The target was a DUF6527 family protein from Enterobacterales, or possibly one domain of it, with this sequence: MCHILAKILRWLNFTHFDFITKKSKSYPLASEVNDEEIIFVTDSGVQKWACLRCPGQCGAVISLSLNQNRSPKWTLTTDLLNRSTLKPSIHQTNKCGCHFWITKGQVIWCKNGKPQKYN

The starting binder was an antibody Fv with these variable domains: VH: QVQLVQSGAEVKKPGSSVKVSCKASGGTLYDYAVSWVRQAPGQGLEWMGGIIQIYGTINYAQKFQGRVTITADESTSTAYMELSSLRSEDTAVYYCARGEILPLGRDKGPYILFDIWGQGTTVTVSS VL: QSALTQPASVSASPGQSITISCTGTSSDVKLDYPVSWYQQHPGKAPKLLIFDDDTRISGVSHRFSGSKSGNTASLTISGLQAEDEADYYCASDLDDNTYVFGTGTKVTVL

A model of the two together, with the target as the first chain:
Amino acid sequence: MCHILAKILRWLNFTHFDFITKKSKSYPLASEVNDEEIIFVTDSGVQKWACLRCPGQCGAVISLSLNQNRSPKWTLTTDLLNRSTLKPSIHQTNKCGCHFWITKGQVIWCKNGKPQKYN
Amino acid sequence: QVQLVQSGAEVKKPGSSVKVSCKASGGTLYDYAVSWVRQAPGQGLEWMGGIIQIYGTINYAQKFQGRVTITADESTSTAYMELSSLRSEDTAVYYCARGEILPLGRDKGPYILFDIWGQGTTVTVSS
Amino acid sequence: QSALTQPASVSASPGQSITISCTGTSSDVKLDYPVSWYQQHPGKAPKLLIFDDDTRISGVSHRFSGSKSGNTASLTISGLQAEDEADYYCASDLDDNTYVFGTGTKVTVL
């Protein structure tokens, strides 16, 4: 429900975001990871994954471990508009090479982190 | 949806070779792990080997080392498994599977999420 | 070679819960890597249910749950239904970049 409100506020220029976060108890299929969405996999209070489609448009699904007993690992916090902040930055060294932060649902590109050849 | 479509059933004589193909439709294999898994009648699953094209790596189970060759063709999104010197105990269903490669941590290799499987190819070895 | 050990069979009535164990058979199979669980119905390819010890794949019923403690992983099926009758395999990666399946468990719904 907050997804609709957030999109209305963005359309009216009251807020800005590239991603809205949606909870799921299960790990998503690649086809279920829509553009502009972060799938926050959590069950019974246990945070497991954050899944998003690469903002560099290579088409890859990026899966970020929220399990604090893994390495690498991330932390996810979400505001009232379901816009998430992920820490640390995300670097796709094995694929398109994109390097960015997600802050309040917005993509913040690291220096030279935005791939130029992808459409 | 990505699908893995394997080549058809084969009947082979002992001592010959078989080559099974696995083609991805609606996707790619290049940056995923592709593994071959067999299952003899009434038996469990047995991992034979796998290829990760983007890393240039191929690994085989020790049992099949020297008899199995796994290759892939990026241009056709097709992986292949060839098993030589066939014996009657090689009669089985052969599956390919594609998996996402996930990091685990310091001093550990990756682990694989095999969520996409081919339909299987029956290979019968009989005299 | 080492394999992951599972009970050969488990049976229960509809509505009951069952647990399938998966244990390393030697000192070189310590379950240091995340465990996956697969379901296989007769004549069908295996289907991934759970990976990373306890993470369900989308479309898998919440009646399936996984856990790992020490050298033993477990798959629990609560509220057993007729369609759960199948073979179940645990699996894990190994340090030498190979993969191993468990011995398999046939689940029968009485």

Residues were numbered sequentially along each chain, not by an antibody scheme. Every structure and binding outcome described here was computed, and none was measured.

The site centered on two aromatic target residues, Tyr27 and Trp49, flanked by the basic Lys48 and Arg70 and the acidic Glu32 and Asp43. Light-chain residues 51 to 58, comprising CDR-L2 and one framework position, covered this patch. The heavy-chain CDR-H3 reached target Tyr27, Ser71 and Pro72, while CDR-H2 met target Asn94. Each step added mutations to the incumbent, the best design so far, and was judged against it.

In step 1, the binder bearing heavy-chain L102F and light-chain F51Y was predicted to stick to the target far worse than the starting design. Heavy-chain Leu102 had only grazed target Trp49, whereas light-chain Phe51 lay against both Tyr27 and Trp49. A new hydroxyl may have been hard to bury there, but the variant could not be placed reliably.

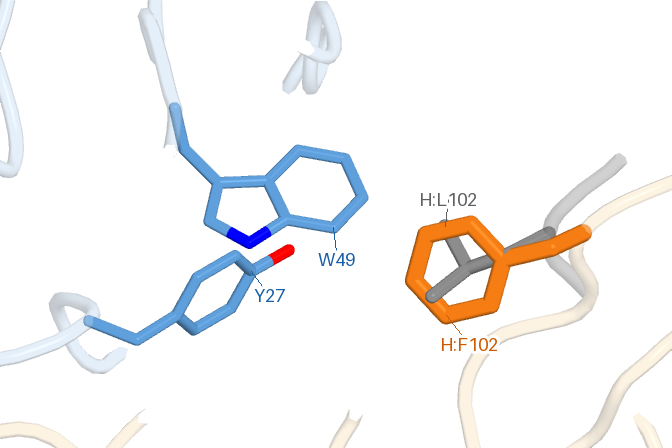
Heavy-chain L102F is overlaid on the earlier pose near target Tyr27 and Trp49, with the old side chain gray, the new one orange and target residues blue. These views use one predicted model apiece and draw its polar contacts as dashes; the discussion ignores those that don't recur across predictions.

In step 2, the predicted effect of heavy-chain I54W and G105H on binding was strongly detrimental. Trp54 rested on target Asn94 and Lys95, where isoleucine had only brushed Asn94. His105 kept the backbone hydrogen bond to target Ser71 and added packing against it. These apparent gains did not explain the result.

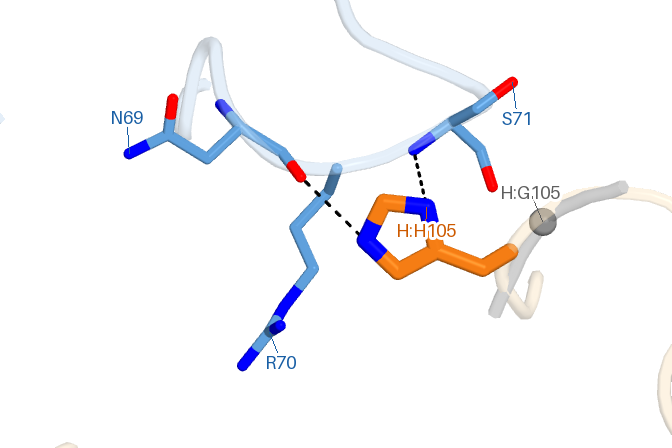
Heavy-chain G105H is shown with target Asn69, Arg70 and Ser71.

Given heavy-chain L113N and light-chain T55I in step 3, modelled binding dropped sharply. Both original residues had contacted target Tyr27, and the threonine also met Trp49. No dependable complex emerged. Asparagine may have been too polar a partner for the ring, or isoleucine too bulky for the threonine's space.

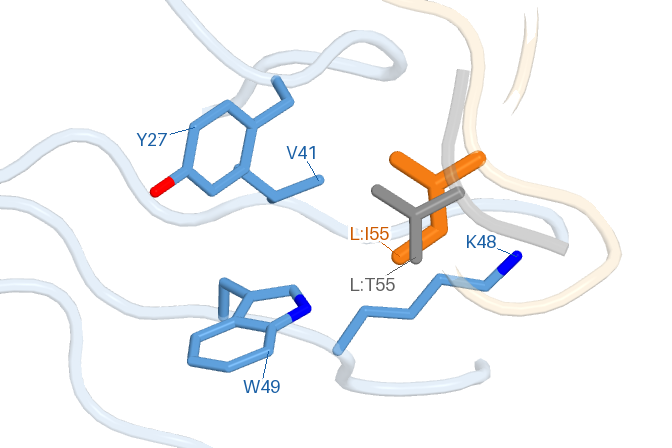
Light-chain T55I is shown with target Tyr27, Val41, Lys48 and Trp49.

The step 4 binder, bearing heavy-chain Y55W and light-chain R56Y, was expected to bind far worse than the incumbent. Heavy-chain Tyr55 had leaned on target Asn94, and light-chain Arg56 had formed a backbone hydrogen bond with target Tyr27 and a salt bridge with Asp43. The new arrangement was uncertain, but tyrosine could not supply that charge pair, a plausible cost.

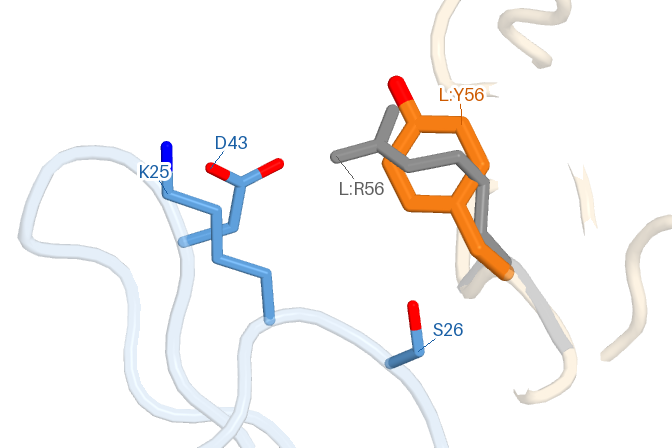
Light-chain R56Y is shown with target Lys25, Ser26 and Asp43.

In step 5, the computed effect of heavy-chain L102I and light-chain T55F was highly unfavorable. The first mutation reshaped a side chain in marginal contact with target Trp49. The second put a large ring where threonine had fitted against Tyr27 and Trp49. Crowding would fit both this result and step 3, although no reliable pose confirmed it.

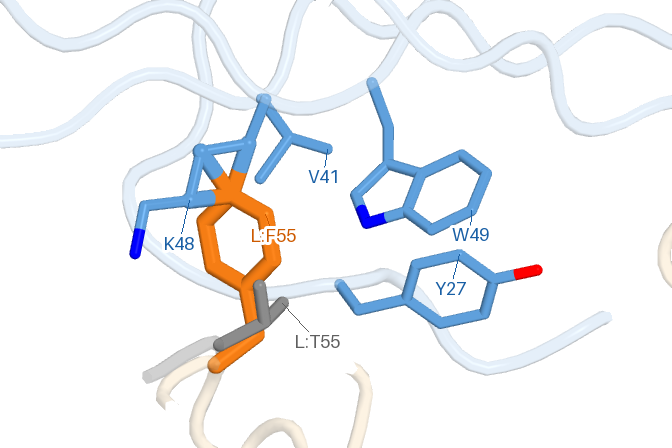
Light-chain T55F is shown with target Tyr27, Val41, Lys48 and Trp49.

With light-chain D53S and D54K in step 6, predicted binding fell steeply. The aspartates had formed salt bridges with target Arg70 and Lys48, respectively. The variant's contacts were unresolved, but removing both acids and adding a lysine probably spoiled the charge match to this basic patch.

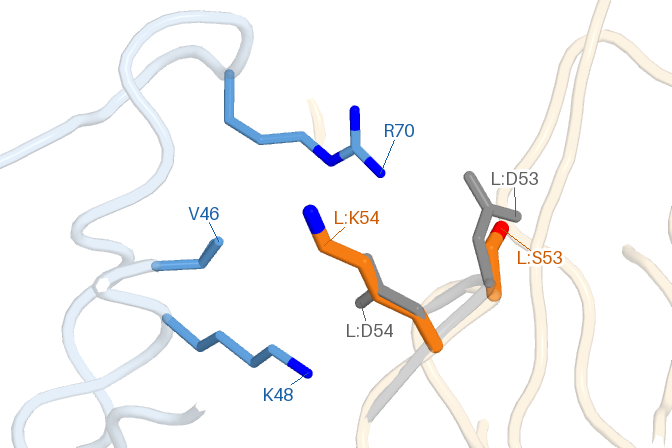
Light-chain D53S and D54K are overlaid on the earlier pose near target Val46, Lys48 and Arg70.

In step 7, the binder carrying heavy-chain L104K and light-chain F51S was predicted to hold the target much less well, and its position was uncertain. Heavy-chain Leu104 had skimmed target Arg70 and Ser71, so lysine there risked charge repulsion. The serine removed the ring that had covered target Tyr27 and Trp49. Either change could have contributed.

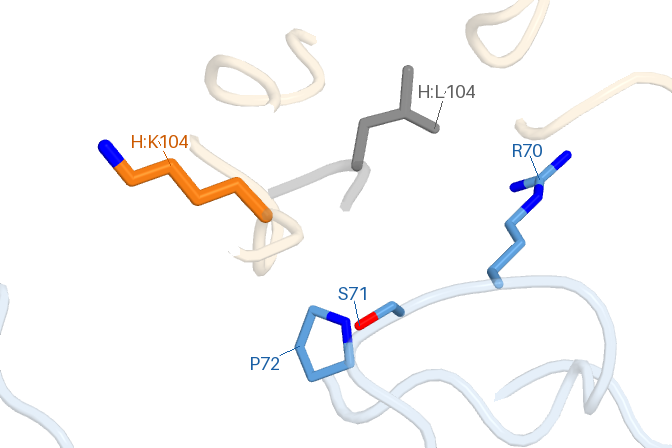
Heavy-chain L104K is shown with target Arg70, Ser71 and Pro72.

The modelled effect of heavy-chain G105Y and light-chain F51P in step 8 was severely detrimental. Heavy-chain Gly105 had bonded through its backbone to target Ser71, and the complex was too uncertain to show whether that bond survived. Proline gave up the aromatic contact with target Tyr27 and Trp49 and may have distorted the backbone leading into CDR-L2.

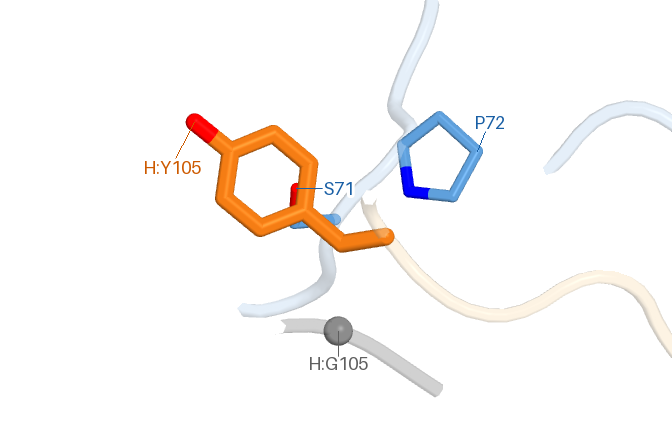
Heavy-chain G105Y is overlaid on the earlier pose near target Ser71 and Pro72.

Given heavy-chain L104G and light-chain S58K in step 9, computed binding dropped. Light-chain Ser58 had hydrogen-bonded to target Glu32 and the Tyr27 backbone while resting on Pro28, whereas heavy-chain Leu104 had only skirted Arg70 and Ser71. The binder shifted, and neither new residue kept a stable contact. The lysine thus formed no lasting pair with Glu32 despite their opposite charges.

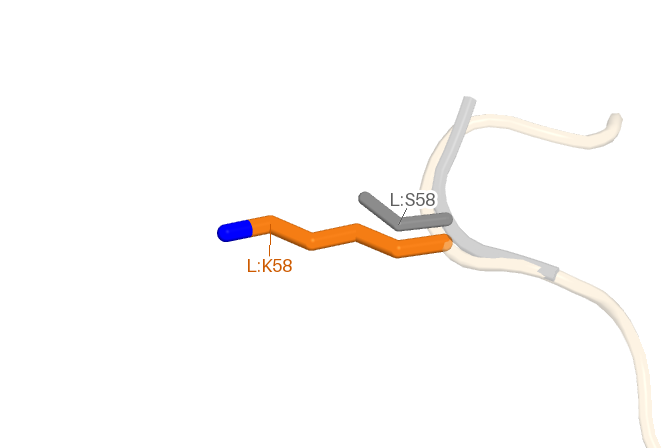
Light-chain S58K is shown with the old binder overlaid on the new pose and no target residue near enough to draw.

In step 10, the binder bearing heavy-chain D31I and light-chain D52P was predicted to stick far worse than the incumbent. Heavy-chain Asp31 had lightly touched target Lys95, and light-chain Asp52 had lain against target Trp49 while pairing with Arg70. No trustworthy pose resulted. Losing two acids near basic residues, or straining CDR-L2 with proline, could account for the decline.

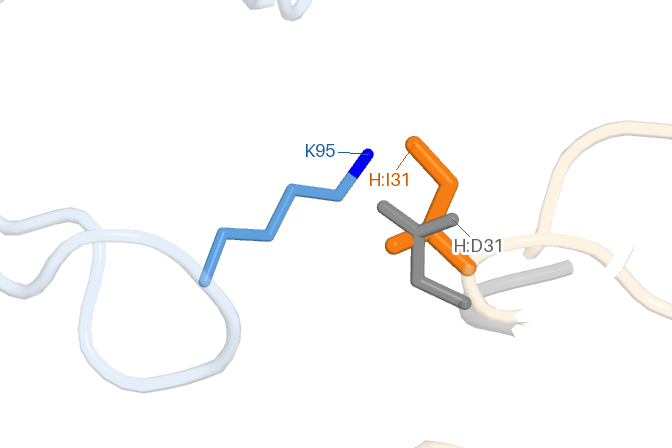
Heavy-chain D31I is overlaid on the earlier pose near target Lys95.

In step 11, the predicted effect of heavy-chain Y111K and light-chain D52N was detrimental. Heavy-chain Lys111 lost the tyrosine's faint contact with target Trp49. Light-chain Asn52 still met Trp49, but the salt bridge to target Arg70 became a hydrogen bond, and light-chain Lys68 now lay near that arginine. The surface facing Arg70 had plausibly become too positive.

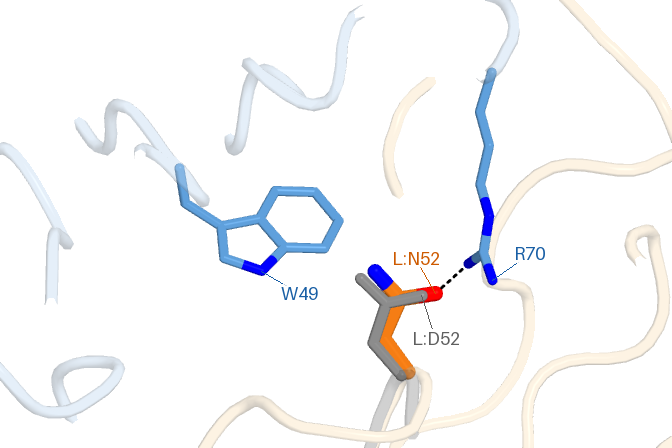
Light-chain D52N is shown with target Trp49 and Arg70.

With heavy-chain E100L and light-chain D54Y in step 12, modelled binding declined. Heavy-chain Leu100 replaced a hydrogen bond to target Tyr27 with packing, and heavy-chain Leu113 lost contact with that ring. Light-chain Tyr54 kept the backbone bond to target Lys48, lay against Val46 and Lys48, and hydrogen-bonded to Asn67, but lacked the salt bridge. The new contacts apparently did not repay those lost.

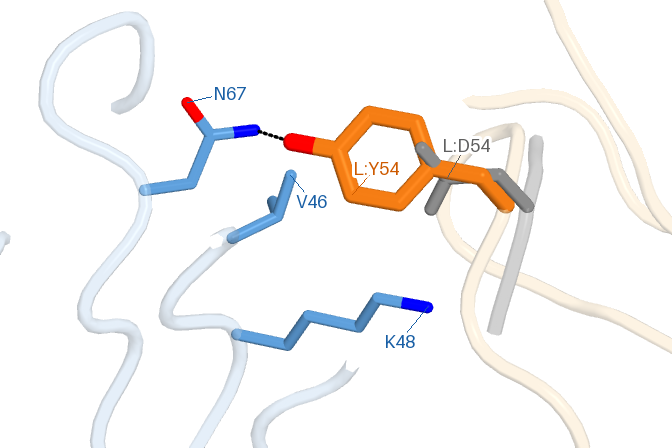
Light-chain D54Y is shown with target Val46, Lys48 and Asn67.

In step 13, the binder bearing heavy-chain L102F and P103L was predicted to stick better than the incumbent, and both mutations were carried forward. Phe102 packed against target Trp49, which leucine had scarcely reached, and Leu103 retained the contact with target Pro72. Heavy-chain Tyr55 and Leu113 lost their contacts with target Asn94 and Tyr27, respectively. Fuller coverage of the tryptophan may have outweighed these losses. The result also pointed to light-chain F51Y as the likelier liability in step 1.

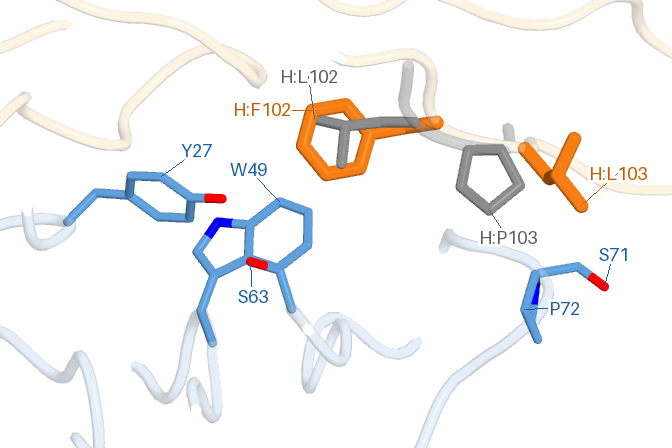
Heavy-chain L102F and P103L are shown with target Tyr27, Trp49, Ser63, Ser71 and Pro72.

In step 14, the computed effect of heavy-chain G105R and I112G was favorable, and this variant became the incumbent. Arg105 exchanged the backbone bond to target Ser71 for packing against target Arg70, despite their like charges. Position 112 had no persistent contact before or after.

Elsewhere in CDR-H3, Phe102 gained target Ser63, Leu103 moved from target Pro72 to Asn94, and Leu104 traded a backbone bond with target Ser71 for contact with Trp74. Light-chain Asp54 lost its salt bridge to target Lys48. The benefit may have come from this reseating of the loop, perhaps eased by the flexible glycine, but neither mutation was tested alone.

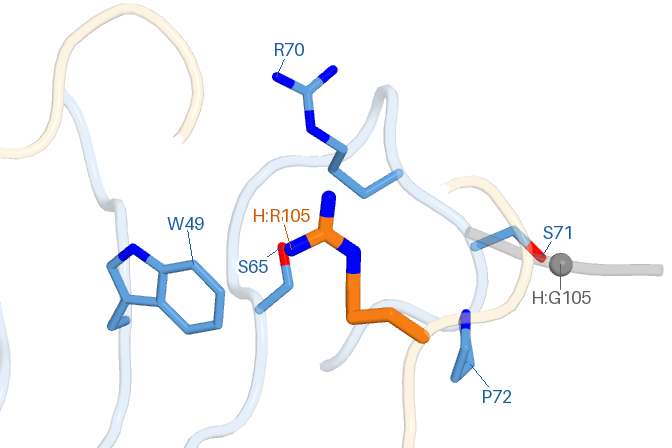
Heavy-chain G105R is shown with the old binder overlaid on the new pose, near target Trp49, Ser65, Arg70, Ser71 and Pro72.

Given heavy-chain I54A and D107Y in step 15, predicted binding dropped. Asp107 had packed against target Arg70 and Ser71 and hydrogen-bonded to the Ser71 backbone, whereas tyrosine merely grazed Ser71. Ala54 lost a slight contact with target Asn94. Heavy-chain Leu104 and Arg105 also left target Trp74 and Arg70, although light-chain Ile57 gained Tyr27. The aspartate had probably helped hold CDR-H3 in place.

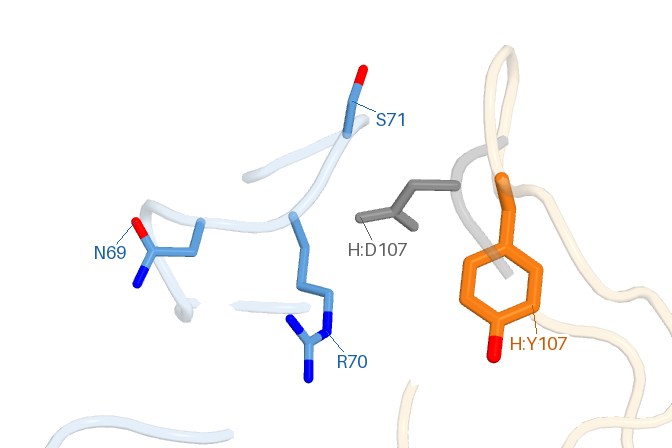
Heavy-chain D107Y is shown with target Asn69, Arg70 and Ser71.

The step 16 binder, carrying heavy-chain D31P and I54W, was expected to bind worse than the incumbent. Asp31 by then packed against target Lys95 and formed a salt bridge with it, and proline did neither. Trp54 made fuller contact with target Asn94, while heavy-chain Arg106 lost a hydrogen bond to target Ser71. The added packing seemed insufficient to offset the lost polar contacts.

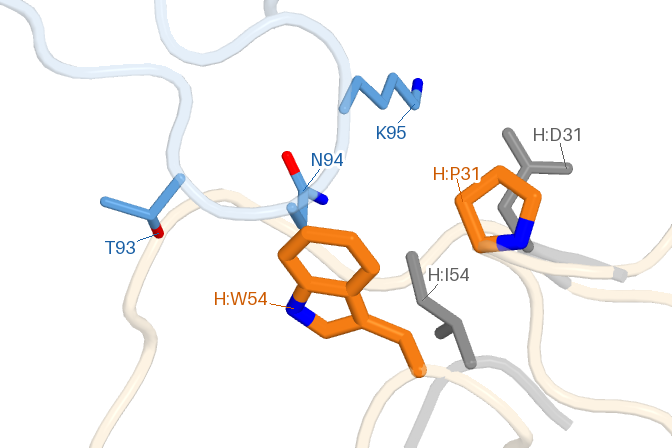
Heavy-chain D31P and I54W are shown with target Thr93, Asn94 and Lys95.

In step 17, the modelled effect of heavy-chain L103V and light-chain S58R was detrimental. The shorter heavy-chain Val103 still met target Asn94 but no longer reached Lys95. Light-chain Arg58 kept the backbone bond to target Tyr27, packed against Leu29 and Glu32 instead of Pro28, and formed a salt bridge with Glu32. The lost packing may have mattered more than the new charge pair.

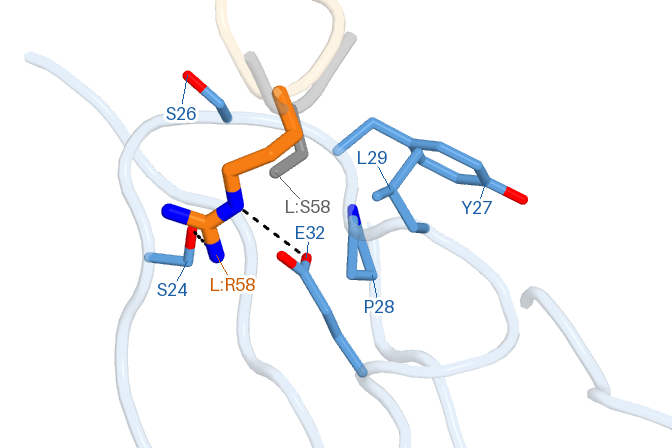
Light-chain S58R is shown with target Ser24, Ser26, Tyr27, Pro28, Leu29 and Glu32.

The best design was that of step 14, which carried heavy-chain L102F, P103L, G105R and I112G and was predicted to bind far better than the start. Its sequence was: VH: QVQLVQSGAEVKKPGSSVKVSCKASGGTLYDYAVSWVRQAPGQGLEWMGGIIQIYGTINYAQKFQGRVTITADESTSTAYMELSSLRSEDTAVYYCARGEIFLLRRDKGPYGLFDIWGQGTTVTVSS VL: QSALTQPASVSASPGQSITISCTGTSSDVKLDYPVSWYQQHPGKAPKLLIFDDDTRISGVSHRFSGSKSGNTASLTISGLQAEDEADYYCASDLDDNTYVFGTGTKVTVL

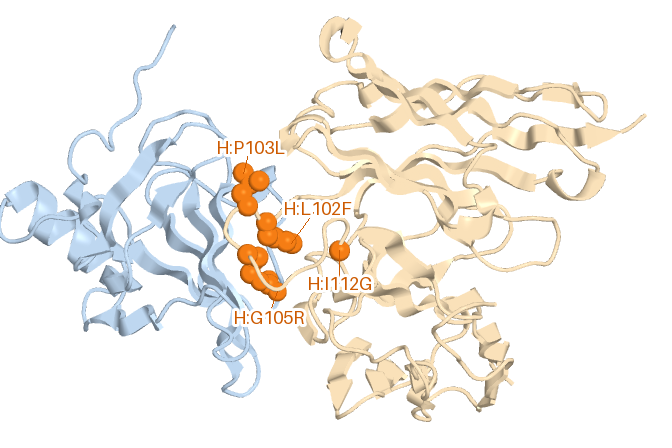
The final complex is shown with the target pale blue, the binder pale orange and the side chains that differ from the start as orange spheres.

Overall, the predictions favored close coverage of target Tyr27 and Trp49, by phenylalanines at light-chain 51 and heavy-chain 102 and a compact threonine at light-chain 55, with heavy-chain Glu100 hydrogen-bonding to Tyr27. Around this core they favored complementary polar groups: light-chain Asp52 and Asp53 facing target Arg70, light-chain Asp54 beside Lys48, light-chain Arg56 facing Asp43, a small light-chain Ser58 at Glu32, and heavy-chain Asp31 at Lys95. In CDR-H3, the preferred design placed Leu103 against target Asn94 and Lys95, Leu104 against Trp74, and Arg106 and Asp107 along Ser71, with Arg105 and Gly112 introduced together.

The predictions disfavored variants that replaced light-chain Phe51, enlarged light-chain Thr55 or Ser58, or removed the acidic residues or light-chain Arg56, as well as those with tryptophan in CDR-H2. Because all mutations came in pairs, these preferences at single positions remained inferences. The computed gains came from leaving the light-chain surface intact and remodelling CDR-H3.